# Fitting a helical minibinder to a TolA domain protein

A surface that mixes greasy side chains, charges and exposed backbone poses a difficult chemical problem. A binder has to cover the nonpolar groups while compensating the polar ones for the water they lose. The target here, a cell envelope integrity TolA C-terminal domain-containing protein from Enterobacterales, presented such a surface to an 83-residue minibinder.

Target sequence: MKRIITIAAVLFLVGCAHQGRENYNAQHNPAATTPNEYAQQMREYMSGAMAGIEHGKTCHIALKYDVSGLLMDVKSQGGDPTLCSQILHYMTDPRYPVPAAPAEMRSAPIVLDFNS

Starting binder sequence: QKKSAEELAKEFFDALVPLYTKEELKAEGYEDEDEMYELIKLALDSALEEIEKEGLPLTEENLSNYFRYYFLEYREAFKAAKQ

Modelled complex:
């Protein structure tokens, strides 16, 4: 009962007109095959995610990948509210696909520390 | 043959749920895994609709990217509705 009412409320709240995202032909790097390659791709990605943020802020982000290496979920674990909000928005924007994880990094969530 | 939205929802649920501890599920406001499954279905339906509307190929990567966008949106609305 409460669950049904809650789900219906989600539909109502999100049912406000969300404009479709810009039509991008997103080009992605191939999935990293090693943790070092992943770390390099992610370091470059993190620079874009923090663009324009003043120095000295931190945010901790948990990433949850599936067995195929595709990112399924991102979640803030705390930090500066402005930086965390910007990172979450960036990481959920289809224009900025998050690097895929190599096989040995898919069995547990990964925690990244963003330092602006 | 294309998978149905329900079949995809089960695949996403099976992939996503084991990545959460019971403490994490409770912290997100879920009474049980069924509530998370319902949000996954909503996010997938929206992702599939948007991918088709935008004329994008239905790839796992495109589906994952748009699923993640809508899942965040619906999770935030879910938490607000719980309060």
């Amino acid at each position: 009962m409460k669950r049904i009412i809650t789900i219906a409320a989600v539909l109502f709240l999100v049912g406000c007109a969300h404009q479709g995202r810009e039509n991008y032909n997103a080009q992605h790097n191939p999935a990293a095959t090693t943790p070092n390659e992943y770390a390099q791709q992610m370091r470059e990605y993190m620079s874009g995610a923090m663009a324009g943020i003043e120095h000295g802020k931190t945010c901790h982000i948990a990433l949850k990948y599936d067995v195929s290496g595709l990112l399924m979920d991102v979640k803030s674990q705390g930090g500066d509210p402005t930086l965390c909000s910007q990172i979450l928005h960036y990481m959920t924007d289809p224009r900025y696909p998050v690097p895929a994880a190599p096989a040995e990094m898919r069995s547990a969530p990964i925690v990244l520390d963003f330092n602006s | 043959q294309k998978k149905s939205a329900e079949e995809l929802a089960k695949e996403f649920f099976d992939a996503l749920v084991p990545l959460y501890t019971k403490e994490e599920l409770k912290a997100e406001g879920y009474e049980d895994e069924d509530e998370m499954y319902e949000l996954i279905k909503l996010a997938l339906d929206s992702a599939l609709e948007e991918i088709e509307k935008e004329g994008l190929p239905l790839t796992e990567e495109n589906l994952s990217n748009y699923f993640r966008y809508y899942f965040l949106e619906y999770r935030e609305a879910f938490k607000a509705a719980k309060q």

All structures and binding effects described here were model predictions, and experiments might tell a different story.

In the starting complex, binder helices 1 and 2 met the target strands bearing Lys64, Met72, Asp73 and Lys75. Helix 4 ran past the same strands and target Thr92 and Pro94, while helices 3 and 4 also touched the target's N-terminal segment. Each new design carried replacements in the best binder so far, the incumbent, and was judged against it.

## The N-terminal segment and the strand face

The first design combined E50Y, Y74N and K82R, and the model's guess was that they left binding about unchanged. On binder helix 3, Tyr50 traded a hydrogen bond to the backbone of target Arg21 for one to Glu22, and lay against Gly20 and Glu22. On helix 4, Asn74 touched target Leu11 in place of Val10 and Val14, and Arg82 lost the contact with target Thr6. These contacts either mattered little or offset one another, and the starting binder remained the incumbent.

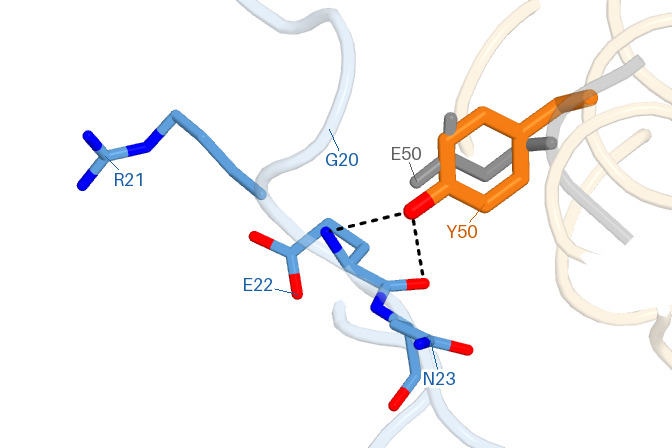
E50Y beside target Gly20, Arg21, Glu22 and Asn23, with the old side chain gray, the new one orange and target residues blue. Dashes in these pictures mark polar contacts in a single prediction; the text goes by what most predictions agree on, which may be fewer bonds.

For binding to the target, L16F, E24V and Y69L were predicted to be harmful. In the incumbent, Leu16 rested on target Met72, Glu24 paired with target Lys64, and Tyr69 lay against target Arg21 and Thr92. The new design could not be placed reliably. Crowding at Met72 or the loss of a charge could have contributed, but no replacement was isolated.

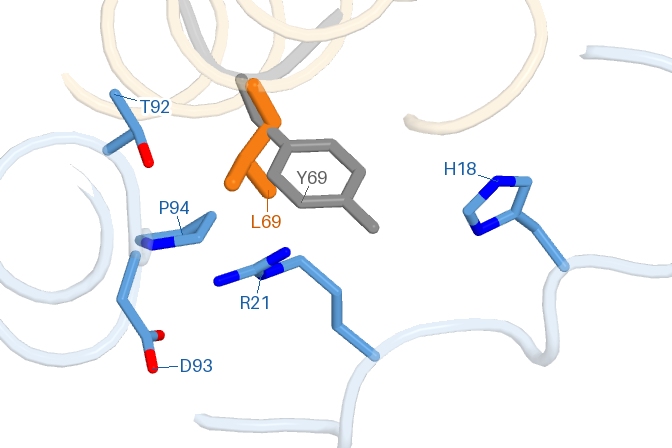
Y69L, overlaid on the earlier pose, near target Arg21, Thr92 and Pro94.

Applied to the incumbent, E31R, L42E and N65P disfavored predicted binding. Binder Glu31 had only grazed target Lys2, whereas Leu42 had covered target Leu11 and Asn65 had met target Pro94. No dependable pose emerged. Proline lacks the amide hydrogen that a helix uses and may have distorted helix 4, while Glu42 put a charge at a nonpolar contact.

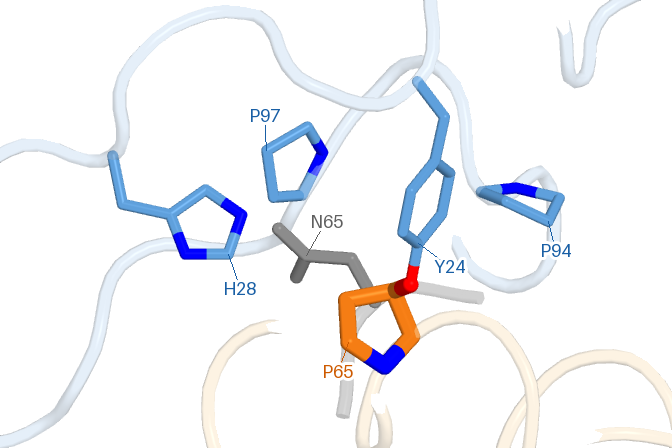
N65P with target Tyr24, His28, Pro94 and Pro97.

Under E28Q, E31A and N65R, modelled binding was worse. Binder Glu28 lost the charge that had paired with target Lys75, loop residue 31 lost another, and a long cation replaced the asparagine beside target Pro94. The pose was uncertain, but a more positive binder plausibly suited this lysine-bearing site less well.

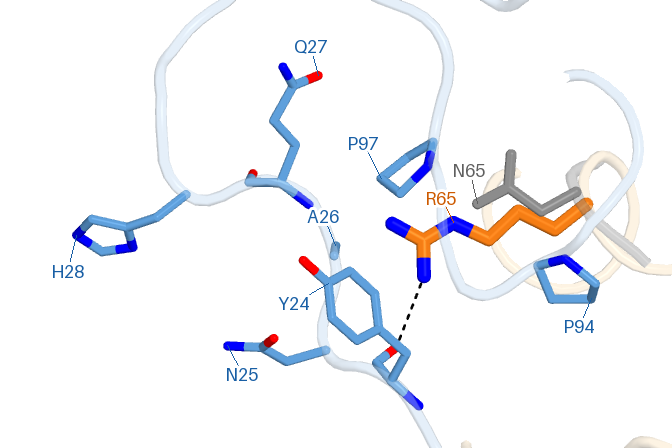
N65R near target Tyr24 through His28, Pro94 and Pro97.

For F78L, computed binding held steady. Near the end of binder helix 4, leucine kept phenylalanine's contacts with target Thr6 and Val10 but lost Ile7, so the ring appeared dispensable. Elsewhere, the salt bridges to target Lys64 and Lys75 disappeared as binder Leu16, Leu19 and Tyr20 gained packing. The replacement was not kept.

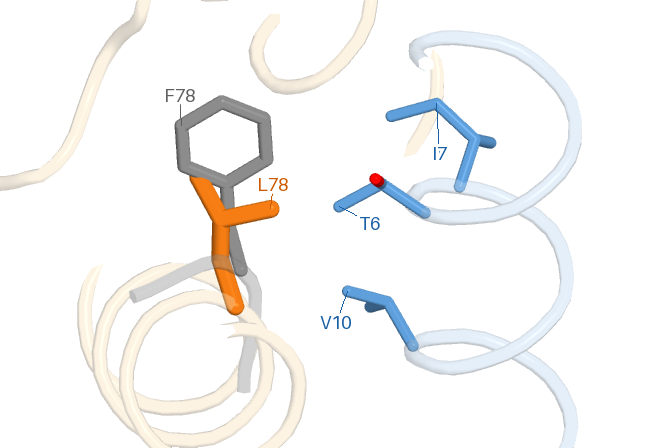
F78L with target Thr6, Ile7 and Val10.

The model's guess was that L19Y, Y20F and A81K weakened binding. Binder Leu19 and Tyr20 had both pressed against target Lys64, and Tyr20 had hydrogen-bonded to target Asp73. Binder Ala81 had hardly reached the target. With no trustworthy new pose, the missing hydroxyl at position 20 and the added bulk at 19 were only possible causes.

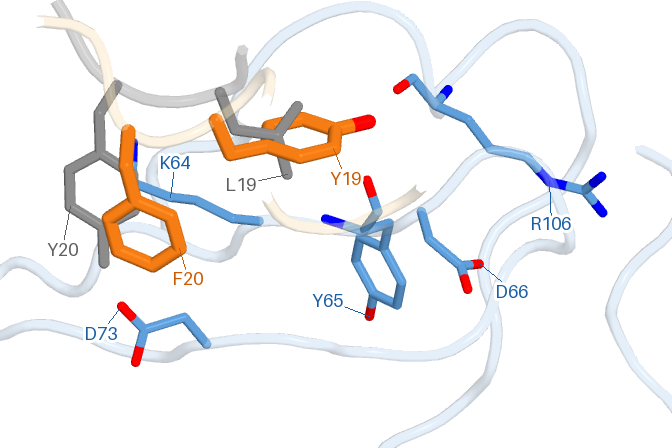
L19Y and Y20F, overlaid on the earlier pose, near target Lys64, Asp66 and Asp73.

For predicted binding, F12Y, E73D and K82E were inconsequential. On binder helix 1, Tyr12 covered target Met72 as phenylalanine had, suggesting that either ring would serve. Binder positions 73 and 82 gave up a faint approach to target Val14 and His18 and a contact with target Thr6, respectively. The incumbent stayed.

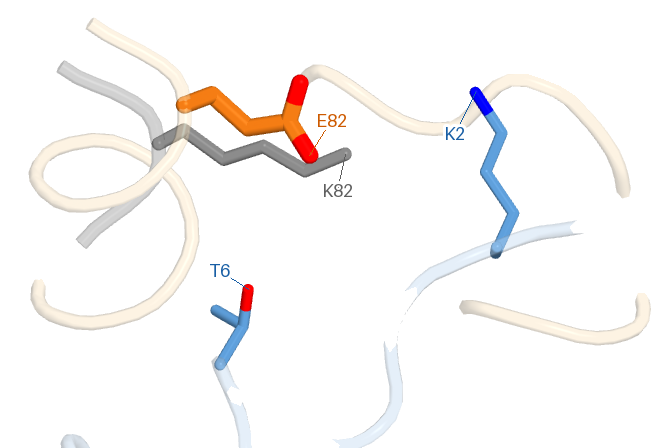
K82E with target Lys2 and Thr6.

Applied to the incumbent, E60Q was binding-neutral in the model and was not adopted. Glu60, on binder helix 4, had merely brushed target Ser68 and Leu70, and glutamine brushed only Leu70. A charge without a partner at the rim apparently cost little to remove.

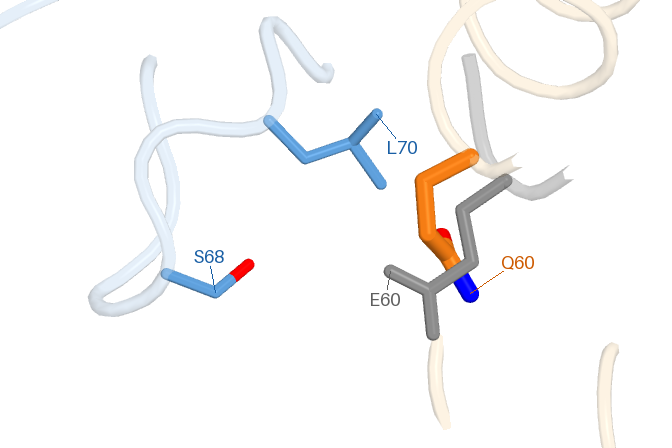
E60Q with target Ser68 and Leu70.

Under F12A, Y20N and E54R, binding was expected to be worse. The binder lost the rings that had covered target Met72 and Lys64, whereas its Glu54 had only skimmed target Arg21 and Asn23. Lost packing was the likelier explanation, although the complex was too uncertain to confirm it.

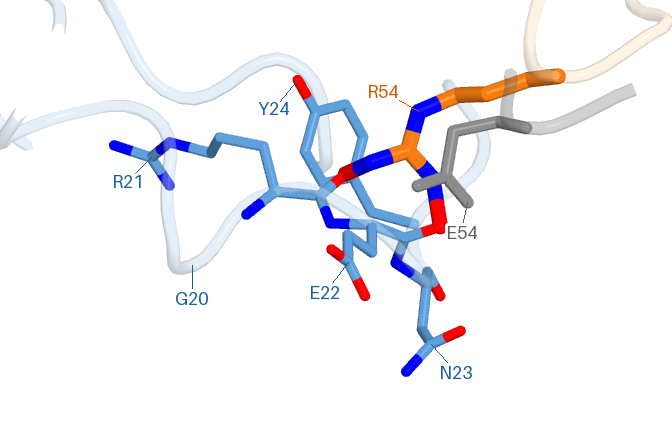
E54R near target Arg21, Glu22 and Asn23.

For L16D, Y20F and L42I, predicted binding was lower. Binder Asp16 put a carboxylate where leucine had met target Met72, and burying a charge against methionine is generally costly. Binder Phe20 lacked the hydroxyl for target Asp73, and Ile42 reshaped the side chain facing target Leu11. No reliable pose was found, and the effects could not be separated.

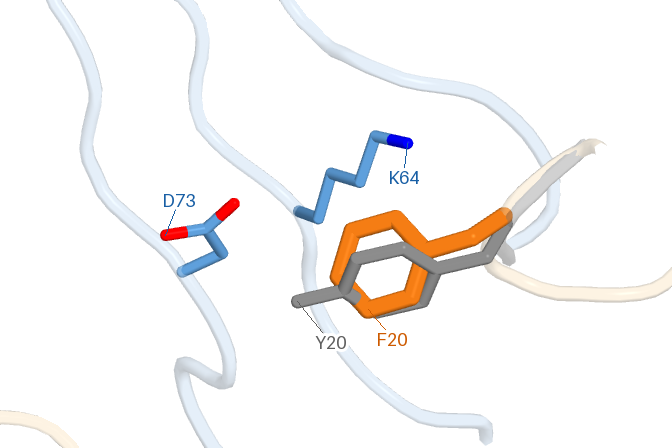
Y20F with target Lys64 and Asp73.

## Around target Thr92, Pro94 and His28

The model's guess for L39E, E54K and L72E was weaker binding. Binder Leu39 had touched target Val10, Leu72 had touched target Thr92, and position 54 was peripheral. Turning both leucines into acids may have spoiled these contacts or the binder's own packing, but the model settled on no clear arrangement.

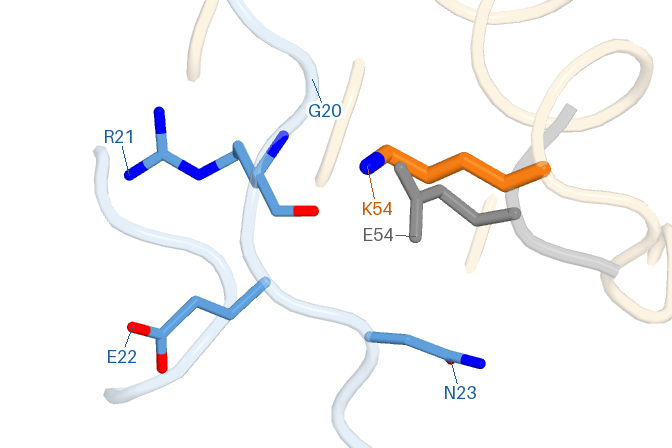
E54K, overlaid on the earlier pose, near target Gly20 through Asn23.

For binding to the target, Y20E, E35D and Y69Q were computed to be harmful. Binder Glu20 placed an acid where tyrosine had bonded to target Asp73, inviting repulsion. Binder Asp35 shortened the side chain beside target Arg3, and Gln69 removed the ring against target Arg21 and Thr92. The new contacts could not be established, so the cause remained open.

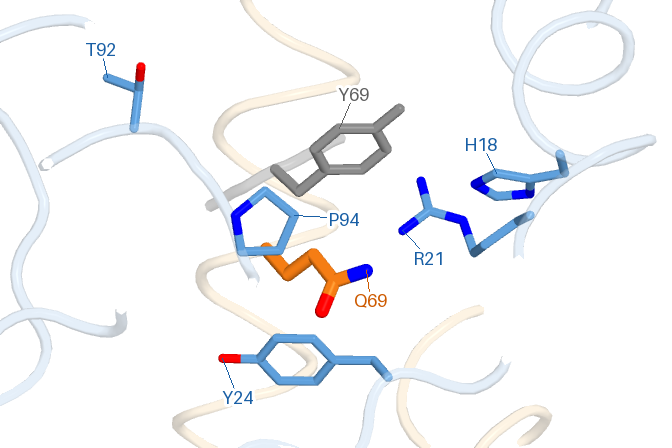
Y69Q near target Arg21, Thr92 and Pro94.

Applied to the incumbent, L44I, N65D and L72V strongly favored predicted binding, and all three were carried forward. Binder Asp65 kept asparagine's packing against target Pro94 and added a hydrogen bond to target His28, which binder Glu61 relinquished. A carboxylate of nearly the same size as the old amide plausibly suited the histidine without crowding the proline. Binder Val72 still met target Thr92 with a smaller nonpolar group, and position 44 had no stable target contact before or after. Elsewhere, binder Leu19 and Tyr20 gained packing on the strand face, while Arg68 lost its bond to the backbone of target Leu71. The credit belonged to the combination.

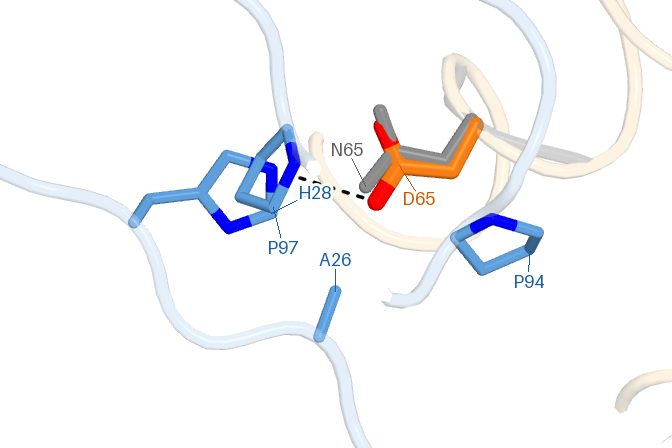
N65D with target Ala26, His28, Pro94 and Pro97.

## The strand edge and its neighbors

Under E28D, P57E and F78G, modelled binding was better, and this design became the incumbent. On binder helix 2, the shorter Asp28 kept the salt bridge to target Lys75 and also packed against it, while binder Glu24 gained a bridge to the same lysine. Binder Glu57 lost proline's contact with target Asn25, and Gly78 scarcely reached target Thr6, where phenylalanine had rested. Better charge pairing may have outweighed these losses, although no replacement was tested alone.

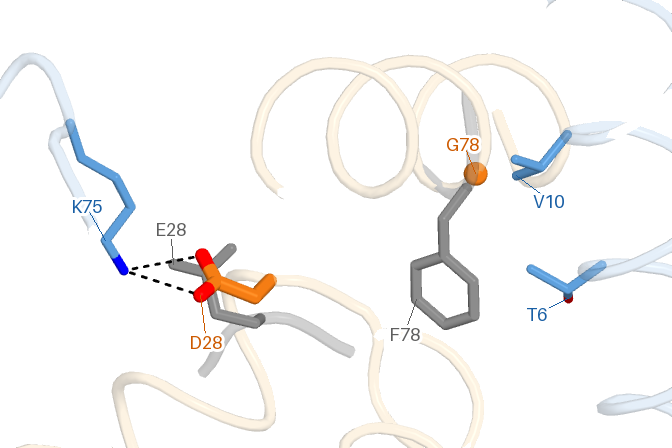
F78G and E28D with target Thr6, Val10 and Lys75.

For F67I, R75E and G78M, computed binding was far lower. Binder Arg75 had formed a salt bridge with target Asp73 and a hydrogen bond to the backbone of Val74, despite lying near the like charge of target Lys75. Glutamate could not reproduce that pairing and would be expected to repel Asp73. Binder positions 67 and 78 had made only glancing contacts, which made charge reversal the leading suspect, though no credible pose was available to check.

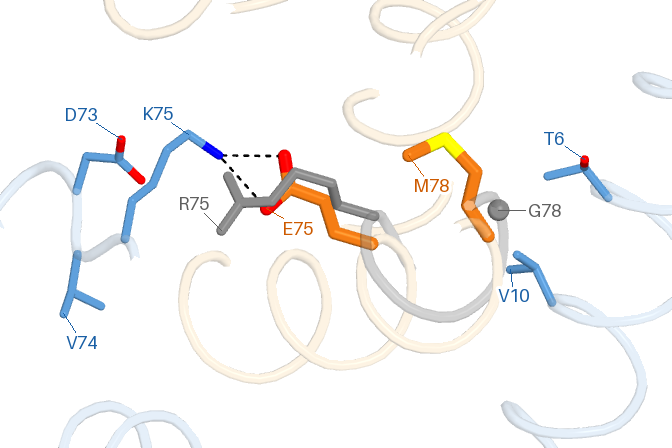
R75E and G78M with target Thr6, Val10, Asp73, Val74 and Lys75.

The model's guess was that Y69K strengthened binding, and the replacement was kept. On binder helix 4, tyrosine had touched target Arg21, Thr92 and Pro94, whereas lysine touched only Pro94. A few contacts elsewhere also vanished, and no salt bridge appeared. The gain belonged to this replacement alone, but the contacts did not explain it.

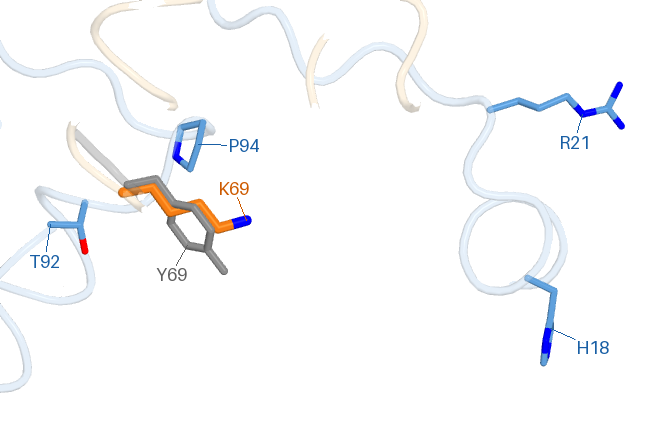
Y69K with target His18, Arg21, Thr92 and Pro94.

For predicted binding, Y66I, R68W and K69N were very harmful. In the incumbent, Arg68 hydrogen-bonded to the backbones of target Leu71 and Met91 and lay across Leu71, Met72 and Val74. A rigid indole was unlikely to replace both arginine's reach and its multiple donors. However, binder Tyr66 and Lys69 had both touched target Pro94, and the design could not be placed reliably, so any of the replacements might have contributed.

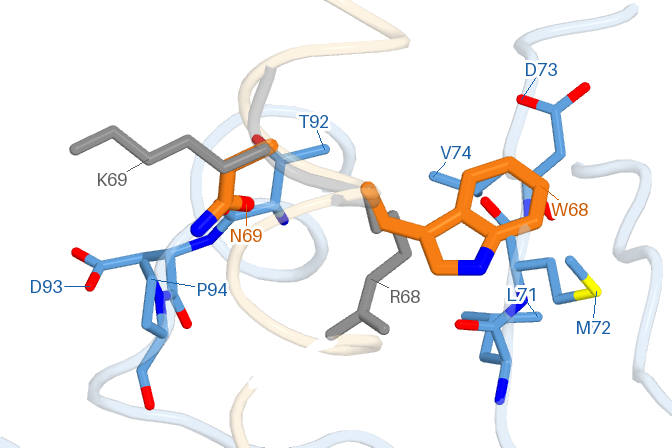
R68W and K69N, overlaid on the earlier pose, near target Leu71, Met72, Val74 and Pro94.

Applied to the incumbent, D28E, E60K and K69Y strongly disfavored modelled binding. Binder Glu28 kept its contacts with target Lys75, Lys60 gained a salt bridge to target Asp66 and packing on Leu70, and Tyr69 met target Arg21 instead of Pro94. The binder shifted, separating its Ala15 from target Met72, its Glu24 from target Lys75 and its Arg68 from target Val74. Undoing Y69K probably contributed, and the new salt bridge did not rescue the design.

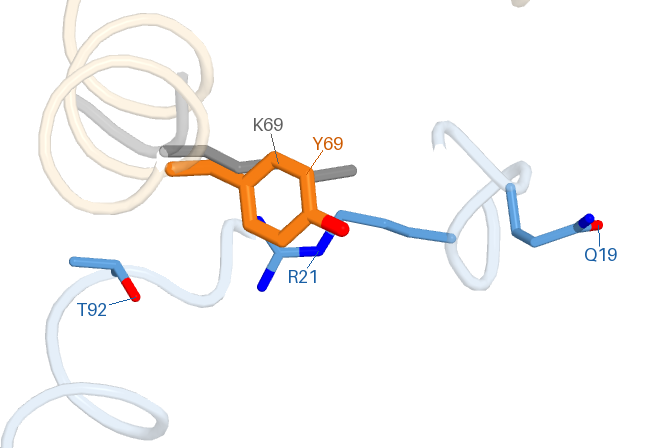
K69Y, with the old binder overlaid on the new pose, near target Gln19, Arg21 and Thr92.

Under Y20W, binding was predicted to be worse. In the binder loop after helix 1, tryptophan preserved tyrosine's packing on target Lys64 and its hydrogen bond to Asp73, and added packing on Asp73. Binder Leu19 also gained contacts, but Ala15 lost target Met72 and Glu24 lost target Lys75. The larger ring may have fitted locally at its neighbors' expense, and tyrosine was retained.

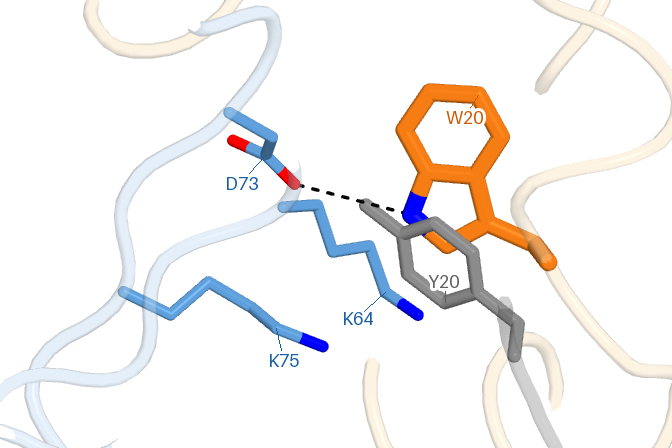
Y20W with target Lys64, Asp73 and Lys75.

## The interface as a whole

The best design carried E28D, L44I, P57E, N65D, Y69K, L72V and F78G. Its predicted binding was far better than that of the starting binder, and its interface was modelled with confidence.

Final binder sequence: QKKSAEELAKEFFDALVPLYTKEELKADGYEDEDEMYELIKLAIDSALEEIEKEGLELTEENLSDYFRKYFVEYREAGKAAKQ

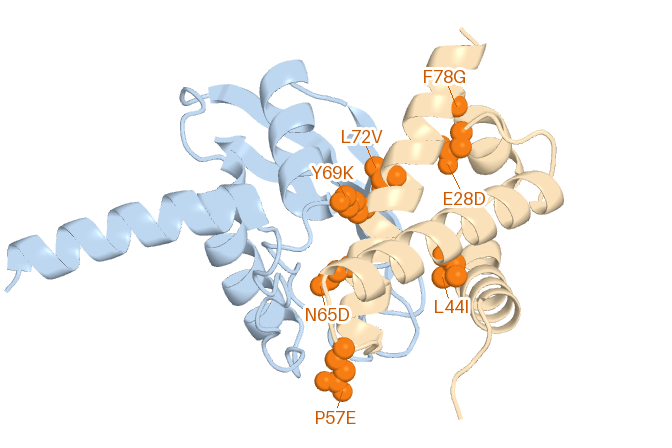
The final complex, with the target pale blue, the binder pale orange and side chains that differ from the start as orange spheres.

The predictions favored a binder centered on the target's strands and the neighboring Pro94 patch. Target Met72 was covered by nonpolar binder residues at 12, 15 and 16, with either phenylalanine or tyrosine tolerated at 12. Binder Leu19 and Tyr20 lay against target Lys64, and acids at 24 and 28 met the target's lysines. On helix 4, binder Arg68 and Arg75 supplied long hydrogen-bond donors to exposed target backbone, with Arg75 also pairing with target Asp73. The preferred binder combination had aspartate at 65 for target His28, lysine at 69 beside target Pro94 and valine at 72 against target Thr92. Packing on the target's extreme N-terminal segment appeared dispensable.

The predictions disfavored every design that replaced binder Tyr20, Arg68 or Arg75, put acids at nonpolar positions such as 16 and 72, or placed proline or arginine at 65. Of these warnings, only the one against tryptophan at 20 came from a lone replacement. Overall, the model preferred nonpolar cover over target Met72, bordered by polar side chains matched in charge and length to their partners.